A glutamate held in salt bridges by binder arginines marked the binding site on the target, an archaeal HNH domain-containing protein. The binder was a 79-residue minibinder. All structures and binding effects described here were predicted by computation, not measured in a laboratory.

Target sequence: MAEFPEEVVKKAFGAADFRCECLLVEHGHGYNSMCMRVLDWNKRGQSFKAPDGEKGWDAHFIVSPENGGKTTQENCEILCWDCYCKKNKK

Starting binder sequence: NYSEFVKEKIRNYLHRPLSGLSQYKGLSVEVLELKFPKPSGGVVAKVLIKLIYTKDGEIVSRLREASFTRKQLEEILAQ

Predicted structure:
């Protein structure tokens, strides 16, 4: 199973300015389609259902490994847990 | 080609709010799915965005996926 190196995730999280990067309008982010939910580095992998899970998030492959996506910062999208789960459902 | 026209309109739409930021270096857009102008509801366009900017003295490139409703795309194309 492909995983991003932690250093790549740290750089991506900083580049995201600690916010969810989702731009998919079907997630209901309002008029401008931007999620922008504020995230906590220490809550990686935490769901919304945890007591303080609204700042939970994970790293997401924009291009999946199956489609040749690499474990690089370029391909590392930072998503709040809600958007992460929505993008990983098919 | 209509897909290229839509691509350039979307690129300009995304570019405009960013063009004043000193960190911003550019963006490119690839259309992944386009159901417009045919009648359809919901999401009518999906794009892959490559965003280029500087952070801490380094050039950074990021991929993002974005989608648009018919109403949003019509507004973009009207500009």
């Amino acid at each position: 199973m492909a995983e991003f190196p932690e250093e790549v995730v740290k750089k991506a999280f900083g580049a995201a300015d600690f916010r969810c990067e989702c731009l998919l309008v079907e997630h209901g982010h309002g008029y401008n389609s931007m999620c922008m939910r504020v995230l906590d580095w220490n809550k990686r992998g935490q769901s919304f259902k945890a007591p303080d899970g609204e700042k939970g998030w994970d790293a997401h492959f924009i291009v999946s490994p199956e489609n040749g996506g690499k474990t690089t910062q370029e391909n590392c999208e930072i998503l709040c847990w809600d958007c992460y789960c929505k993008k990983n459902k098919k | 080609n209509y897909s290229e026209f839509v691509k350039e309109k979307i690129r300009n739409y995304l570019h405009r709010p960013l063009s004043g930021l000193s960190q911003y270096k550019g963006l490119s857009v690839e259309v992944l799915e386009l159901k417009f102008p045919k009648p359809s509801g919901g999401v009518v366009a999906k794009v892959l965005i490559k965003l280029i900017y500087t952070k801490d003295g380094e050039i950074v490139s990021r991929l993002r996926e974005a989608s648009f409703t018919r109403k949003q795309l019509e507004e973009i194309l009207a500009q």

That glutamate, target E21, paired with R62 and R64 on the binder's third strand, which also made backbone hydrogen bonds to target L23 and E74. From the second strand, binder K46 and K50 formed salt bridges with target E26 and E74, respectively. All substitutions were in the binder, and each mutant was built on and compared with the baseline, the best design up to that point.

## Mutant 1: T69S

Predicted binding after T69S remained comparable, and the baseline was kept. In the loop after the third strand, binder T69 rested against target V25, whereas serine only grazed it. The threonine methyl group therefore appeared to contribute little.

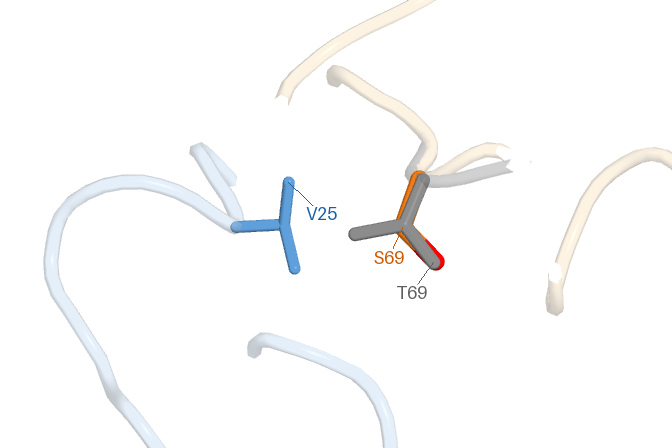
T69S beside target V25, with the old side chain in gray, the new one in orange and the target residue in blue. Only one of the repeated predictions is pictured each time, with dashes for its possible hydrogen bonds; the text counts only contacts that most of the models share.

## Mutant 2: K55S/A66W

Relative to the baseline, K55S/A66W was predicted to bind worse and was discarded. Binder A66, on the third strand, had sat against target L23, while second-strand K55 only brushed target G14 and A15. The mutant could not be placed reliably on the target. Tryptophan may have been too large for the space beside L23, but its effect was not separated from that of K55S.

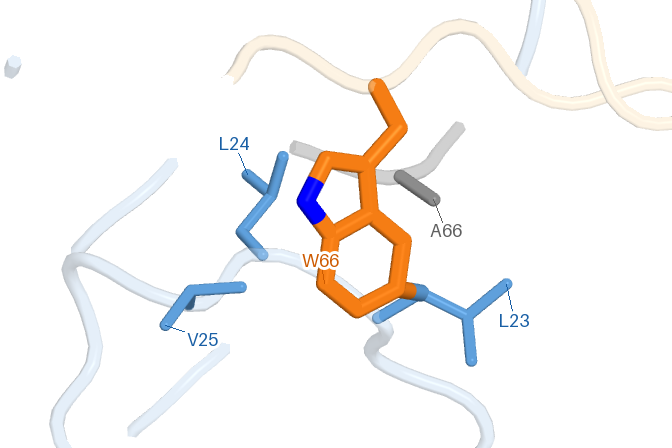
A66W with target L23, L24 and V25.

## Mutant 3: I49V/K55V/F68Y

I49V/K55V/F68Y produced looser computed binding than the baseline and was dropped. Of these binder strand residues, I49 had no stable target contact, K55 skirted target G14 and A15, and F68 lay at the edge of target V25. The mutant had no dependable bound model, and such marginal contacts did not explain the loss.

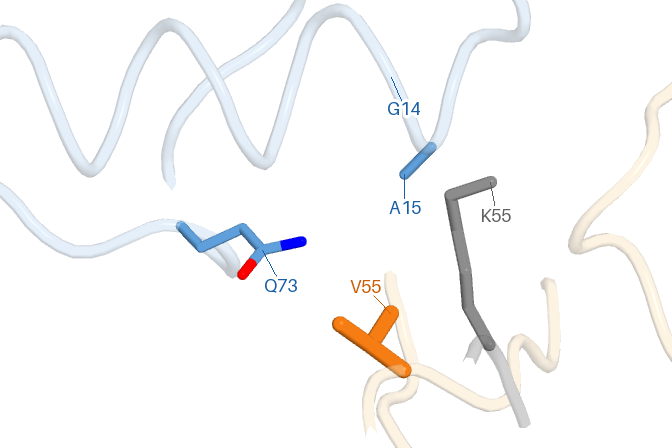
K55V near target G14, A15 and Q73.

## Mutant 4: K50N/R64N/Q72M

The binder carrying K50N/R64N/Q72M showed a loss of predicted affinity and was not retained. Binder K50 and R64 had formed salt bridges with target E74 and E21, and Q72, in the second helix, had hydrogen-bonded to the backbone of target Y31. The new contacts were uncertain, but asparagine is short and neutral, and methionine cannot donate that hydrogen bond. Any of these changes could have contributed.

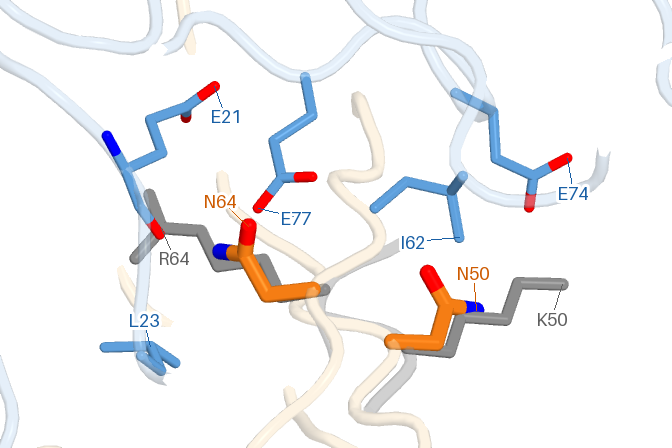
R64N and K50N laid onto the earlier design's pose, with target E21, L23, I62, E74 and E77.

## Mutant 5: S61I/R62H/L63Y

The modelled affinity conferred by S61I/R62H/L63Y trailed that of the baseline, which stayed in place. On the binder's third strand, S61 had hydrogen-bonded to target E74, R62 had engaged target A12, E21 and the C76 backbone, and L63 had lain against target I62 and E74. No clear binding mode emerged. Histidine, shorter than arginine and mostly uncharged, was a plausible liability, although the neighbouring substitutions also added bulk.

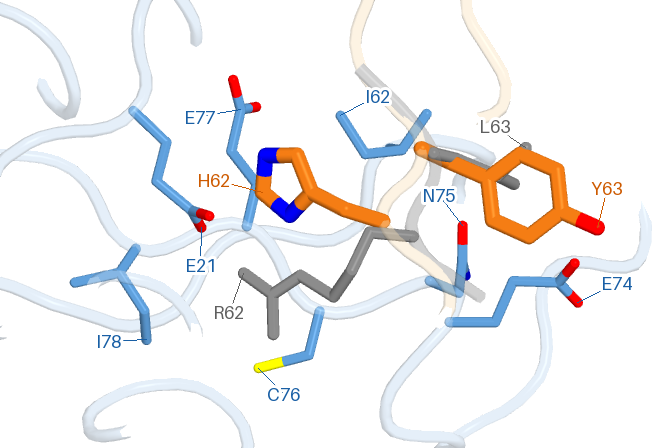
R62H and L63Y superimposed on the earlier design's pose, among target residues including E21, I62, E74 and C76.

## Mutant 6: K46R/A66T

K46R/A66T was predicted to be a poorer binder than the baseline and was set aside. Binder K46 had paired with target E26, and binder A66 had contacted target L23; the mutant's placement was unresolved. Arginine preserves the positive charge, whereas threonine brings a branched, polar group next to a leucine. That cast more suspicion on A66T without isolating it.

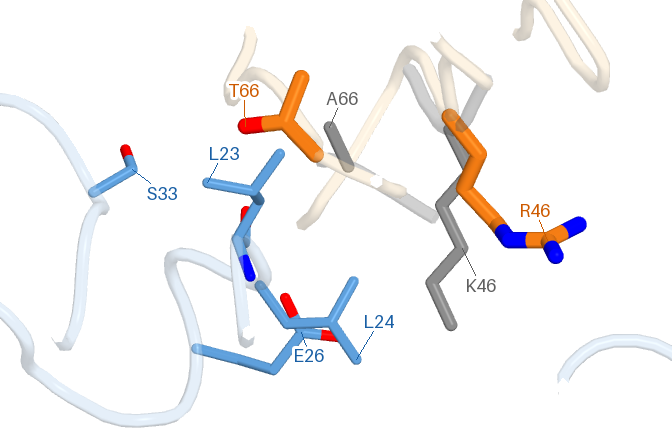
A66T and K46R laid onto the earlier design's pose, with target L23, L24, E26 and S33.

## Mutant 7: L48P/R62E/Q72M

Computed binding deteriorated after L48P/R62E/Q72M, and the baseline was unchanged. Binder L48 had made only glancing contact with target I62, but proline could have disrupted the second strand. R62E reversed the charge facing target E21, and Q72M removed the donor to the backbone of target Y31. Without a reliable complex, these remained competing explanations.

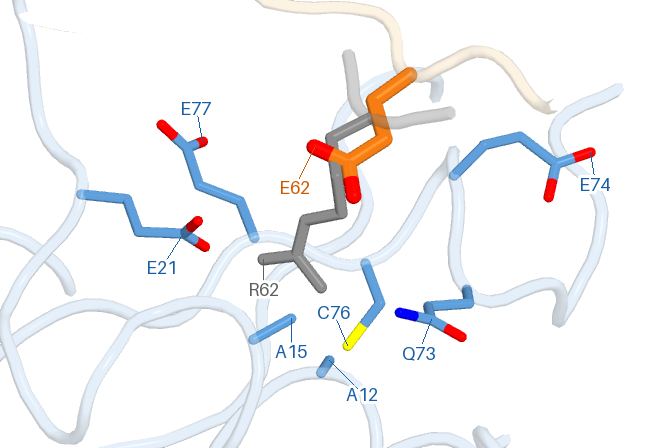
R62E among target residues including A12, E21 and C76.

## Mutant 8: K50W/Y53L

Relative to the baseline, K50W/Y53L was predicted to bind far better, and it became the new baseline. On the second strand, binder W50 lay against target E74 in place of the lysine salt bridge, and L53 gave up the tyrosine's faint contact with target A15.

Elsewhere, binder P17, L18 and L21 gained packing against target N32, M34 and M36, respectively, while binder S61 lost its contacts with target E74 and L63 stopped packing there. The added, largely nonpolar contact may have outweighed these losses, but neither substitution could be credited alone.

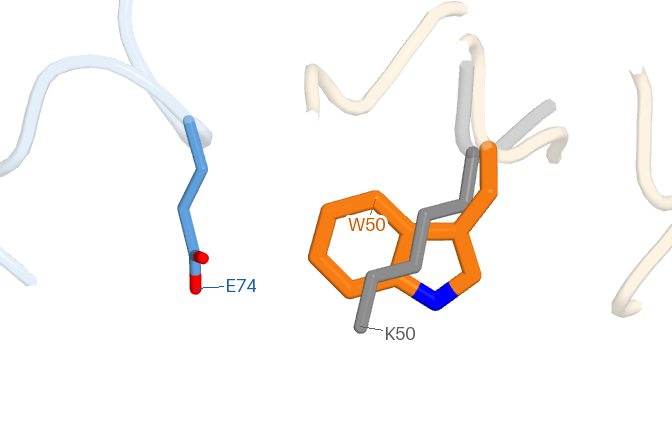
K50W beside target E74.

## Mutant 9: K46R

K46R produced tighter predicted binding than the baseline and was carried forward. The salt bridge to target E26 persisted, perhaps with better geometry from arginine's longer reach and broader charged group. Hydrogen bonds also appeared from binder K55 to the backbone of target G14, and from binder S61 and R62 to target Q73. The result pointed to A66T as the problem in mutant 6, although the background differed.

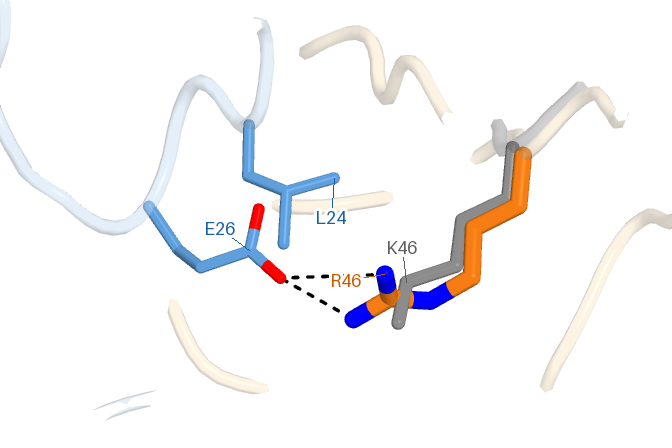
K46R with target L24 and E26.

## Mutant 10: R62N/L63V/F68V

The binder carrying R62N/L63V/F68V showed a large loss of computed affinity and was rejected. Binder R62 had paired with target E21, packed against A12 and A15, and hydrogen-bonded to Q73 and C76. Binder L63 had covered target I62 and N75, while F68 was peripheral. The mutant had no well-defined placement. Every replacement of R62 had accompanied a predicted loss, which suggested an anchoring role, though it was never changed alone.

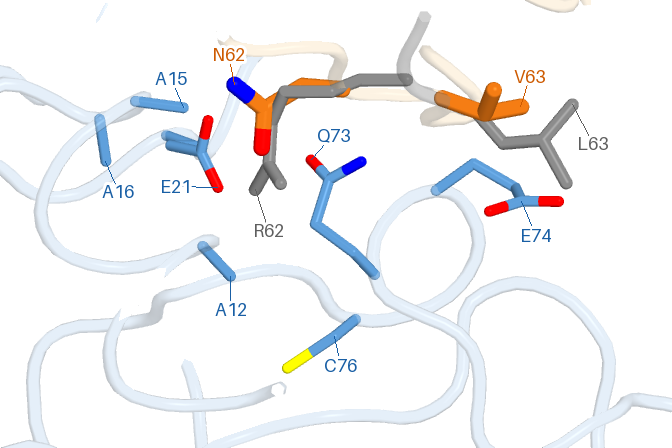
R62N and L63V overlaid on the earlier design's pose, with target residues including A12, A15, E21, Q73 and C76.

## Mutant 11: L53Y

The predicted affinity conferred by L53Y trailed far behind that of the baseline, so leucine stayed. Binder L53 had no persistent target contact, and restoring the original tyrosine left the complex poorly defined. The contacts did not account for so large an effect in this background, which carried W50, K55 and S61.

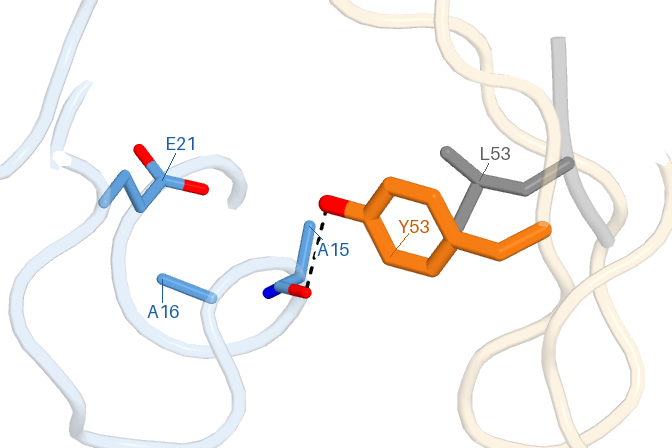
L53Y near target A15, A16 and E21.

## Mutant 12: W50R/K55V/S61P

W50R/K55V/S61P was modelled as a better binder than the baseline and replaced it. Binder R50 exchanged tryptophan's packing for a salt bridge with target E74, and binder P61 and L63 gained packing against the same glutamate. In return, the binder lost hydrogen bonds to target G14 and Q73 from positions 55 and 61, along with an R62 hydrogen bond to Q73 and L63 packing on target N75. Fuller engagement of E74 plausibly drove the gain, but the individual contributions were not resolved.

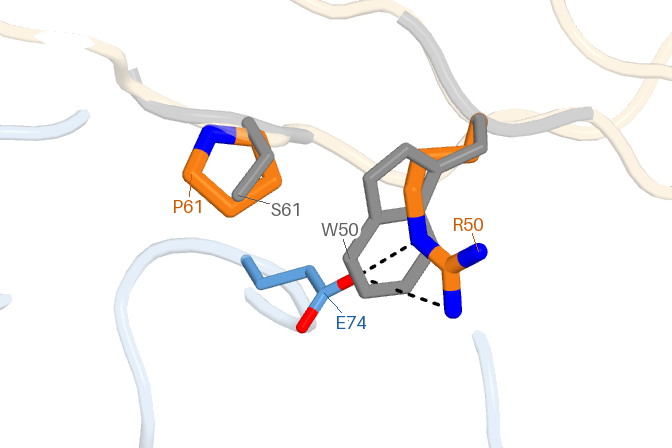
S61P and W50R around target E74.

## Mutant 13: P17Q/S22P/R70K

Expected binding after P17Q/S22P/R70K remained comparable, and the substitutions were not kept. In the first helix, binder Q17 traded packing against target N32 for a hydrogen bond to it. Binder P22 lost serine's slight contact with target D17, and position 70 made no lasting contact either way. A backbone hydrogen bond gained between binder S67 and target L23 brought no evident net benefit.

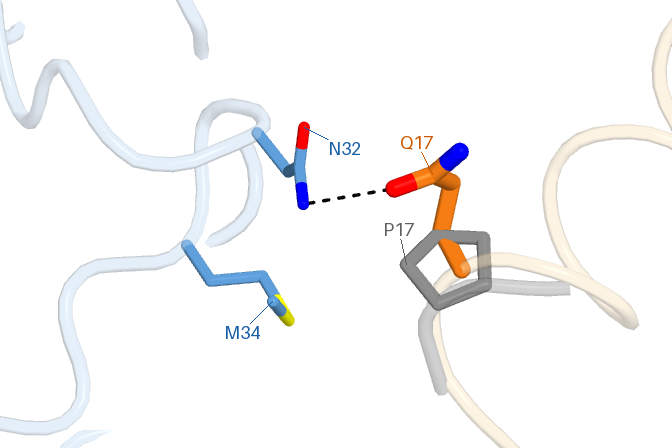
P17Q with target N32 and M34.

## Mutant 14: L21F

L21F was predicted to bind about as well as the baseline, which was retained. Binder L21, in a loop, lay against target M34 and M36; phenylalanine kept those contacts and also reached target Y31. This methionine patch seemed to accept either hydrophobic side chain without rewarding the larger one.

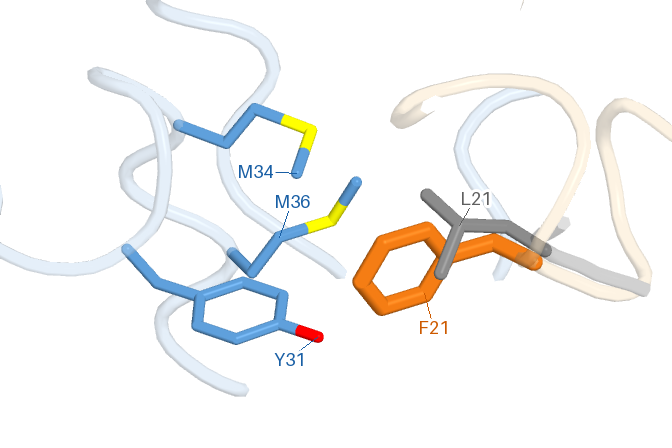
L21F with target Y31, M34 and M36.

## Mutant 15: S22P

S22P produced computed binding equivalent to the baseline and was not adopted. As in mutant 13, proline in this binder loop lost the serine's marginal contact with target D17, which suggested that the contact was dispensable.

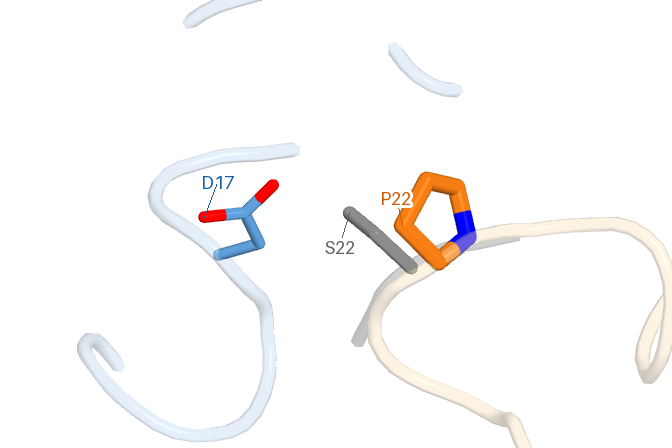
S22P near target D17.

## Mutant 16: G41D

The binder carrying G41D showed essentially no change in predicted affinity, and glycine was kept. Both residues at this loop position only skimmed target E26. The aspartate was probably too peripheral for repulsion between the acids to matter.

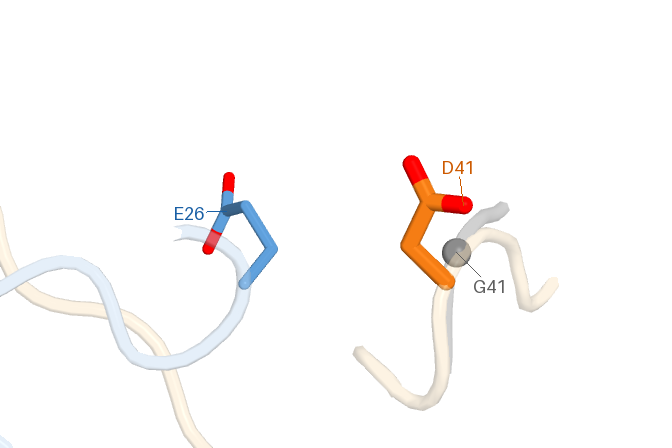
G41D near target E26.

## Mutant 17: E8A/G26N/L53Y

The modelled affinity conferred by E8A/G26N/L53Y exceeded that of the baseline, and all three substitutions were carried forward. Binder positions 8, in the first helix, and 26, in a loop, had no stable target contact before or after. Where binder L53 had only grazed target A15, Y53 packed against it and hydrogen-bonded to its backbone. Binder V55 also reached A15 and binder Q23 bonded to the backbone of target A16, although binder E65 came close to the like-charged target E77.

The contrast with mutant 11 indicated that the effect of tyrosine depended on context. The intervening changes at binder positions 50, 55 and 61 may have accommodated it, or E8A and G26N may have acted indirectly.

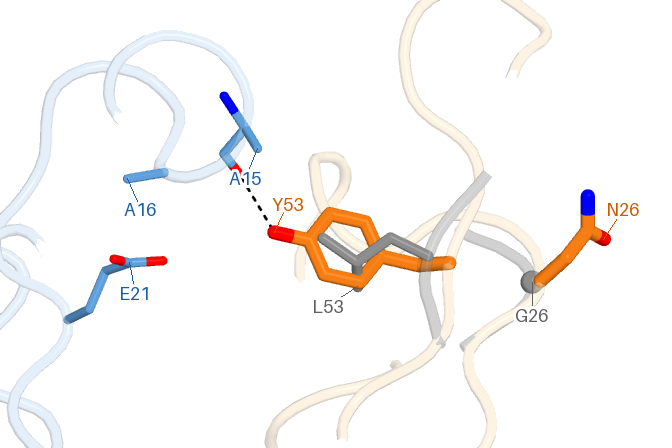
L53Y and G26N, shown with target A15, A16 and E21.

## Mutant 18: R50P/E65T/A66L

R50P/E65T/A66L was predicted to be a far poorer binder than the baseline and was discarded. Binder R50 and E65 had formed salt bridges with target E74 and K87, and binder A66 had fitted against target L23. No trustworthy bound arrangement was obtained. Loss of the charges, a proline within the second strand and crowding at position 66 were all possible causes.

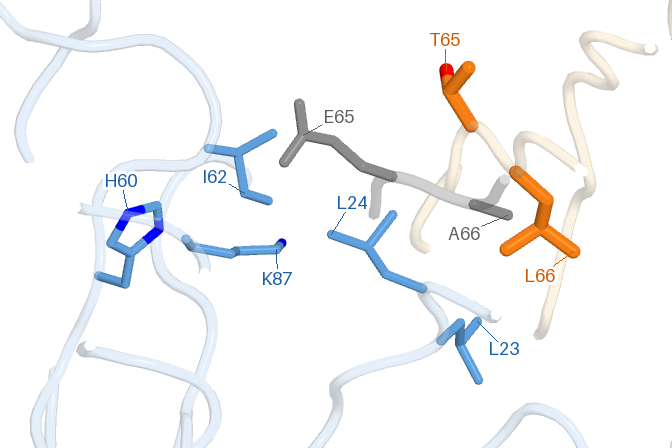
E65T and A66L with target L23, L24, H60, I62 and K87.

## The final design

Mutant 17 was the best design overall, with a confidently modelled interface and far better predicted binding than the start. Its net substitutions were E8A/G26N/K46R/K50R/K55V/S61P, position 53 having returned to tyrosine.

Final binder sequence: NYSEFVKAKIRNYLHRPLSGLSQYKNLSVEVLELKFPKPSGGVVARVLIRLIYTVDGEIVPRLREASFTRKQLEEILAQ

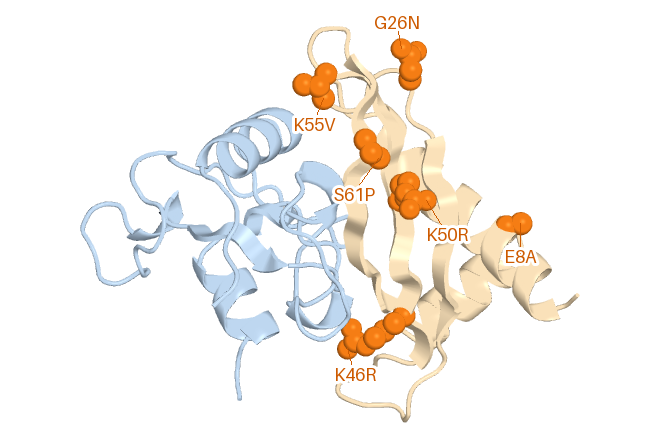
The final complex, with the target in pale blue, the binder in pale orange and the side chains that differ from the start as orange spheres.

## What the predictions favored

The predictions favored a binder whose third strand lay along the target and whose basic side chains met the target's glutamates. Binder R62 and R64 paired with target E21, arginine outperformed lysine at binder position 46 opposite target E26, and binder R50, P61 and L63 surrounded target E74. Charge at position 50 was not obligatory, since tryptophan featured in a large predicted gain. Binder E65 complemented target K87, and binder S67 hydrogen-bonded to target V25 and E26.

Around this core, the favored designs placed a small alanine at binder position 66 against target L23, leucine at 63 against target I62, and leucine or phenylalanine at 21 against target M34 and M36. Binder Y53 and V55 covered target A15, although the tyrosine was strongly disfavored in another background. The substitutions tried at binder positions 17, 22, 41, 69 and 70 made little predicted difference.

The changes to avoid were replacing binder R62, L63 or R64, enlarging A66, and putting proline at position 48 or 50 of the second strand. Each was tested only alongside other substitutions, so these cautions remained inferences from the predicted losses.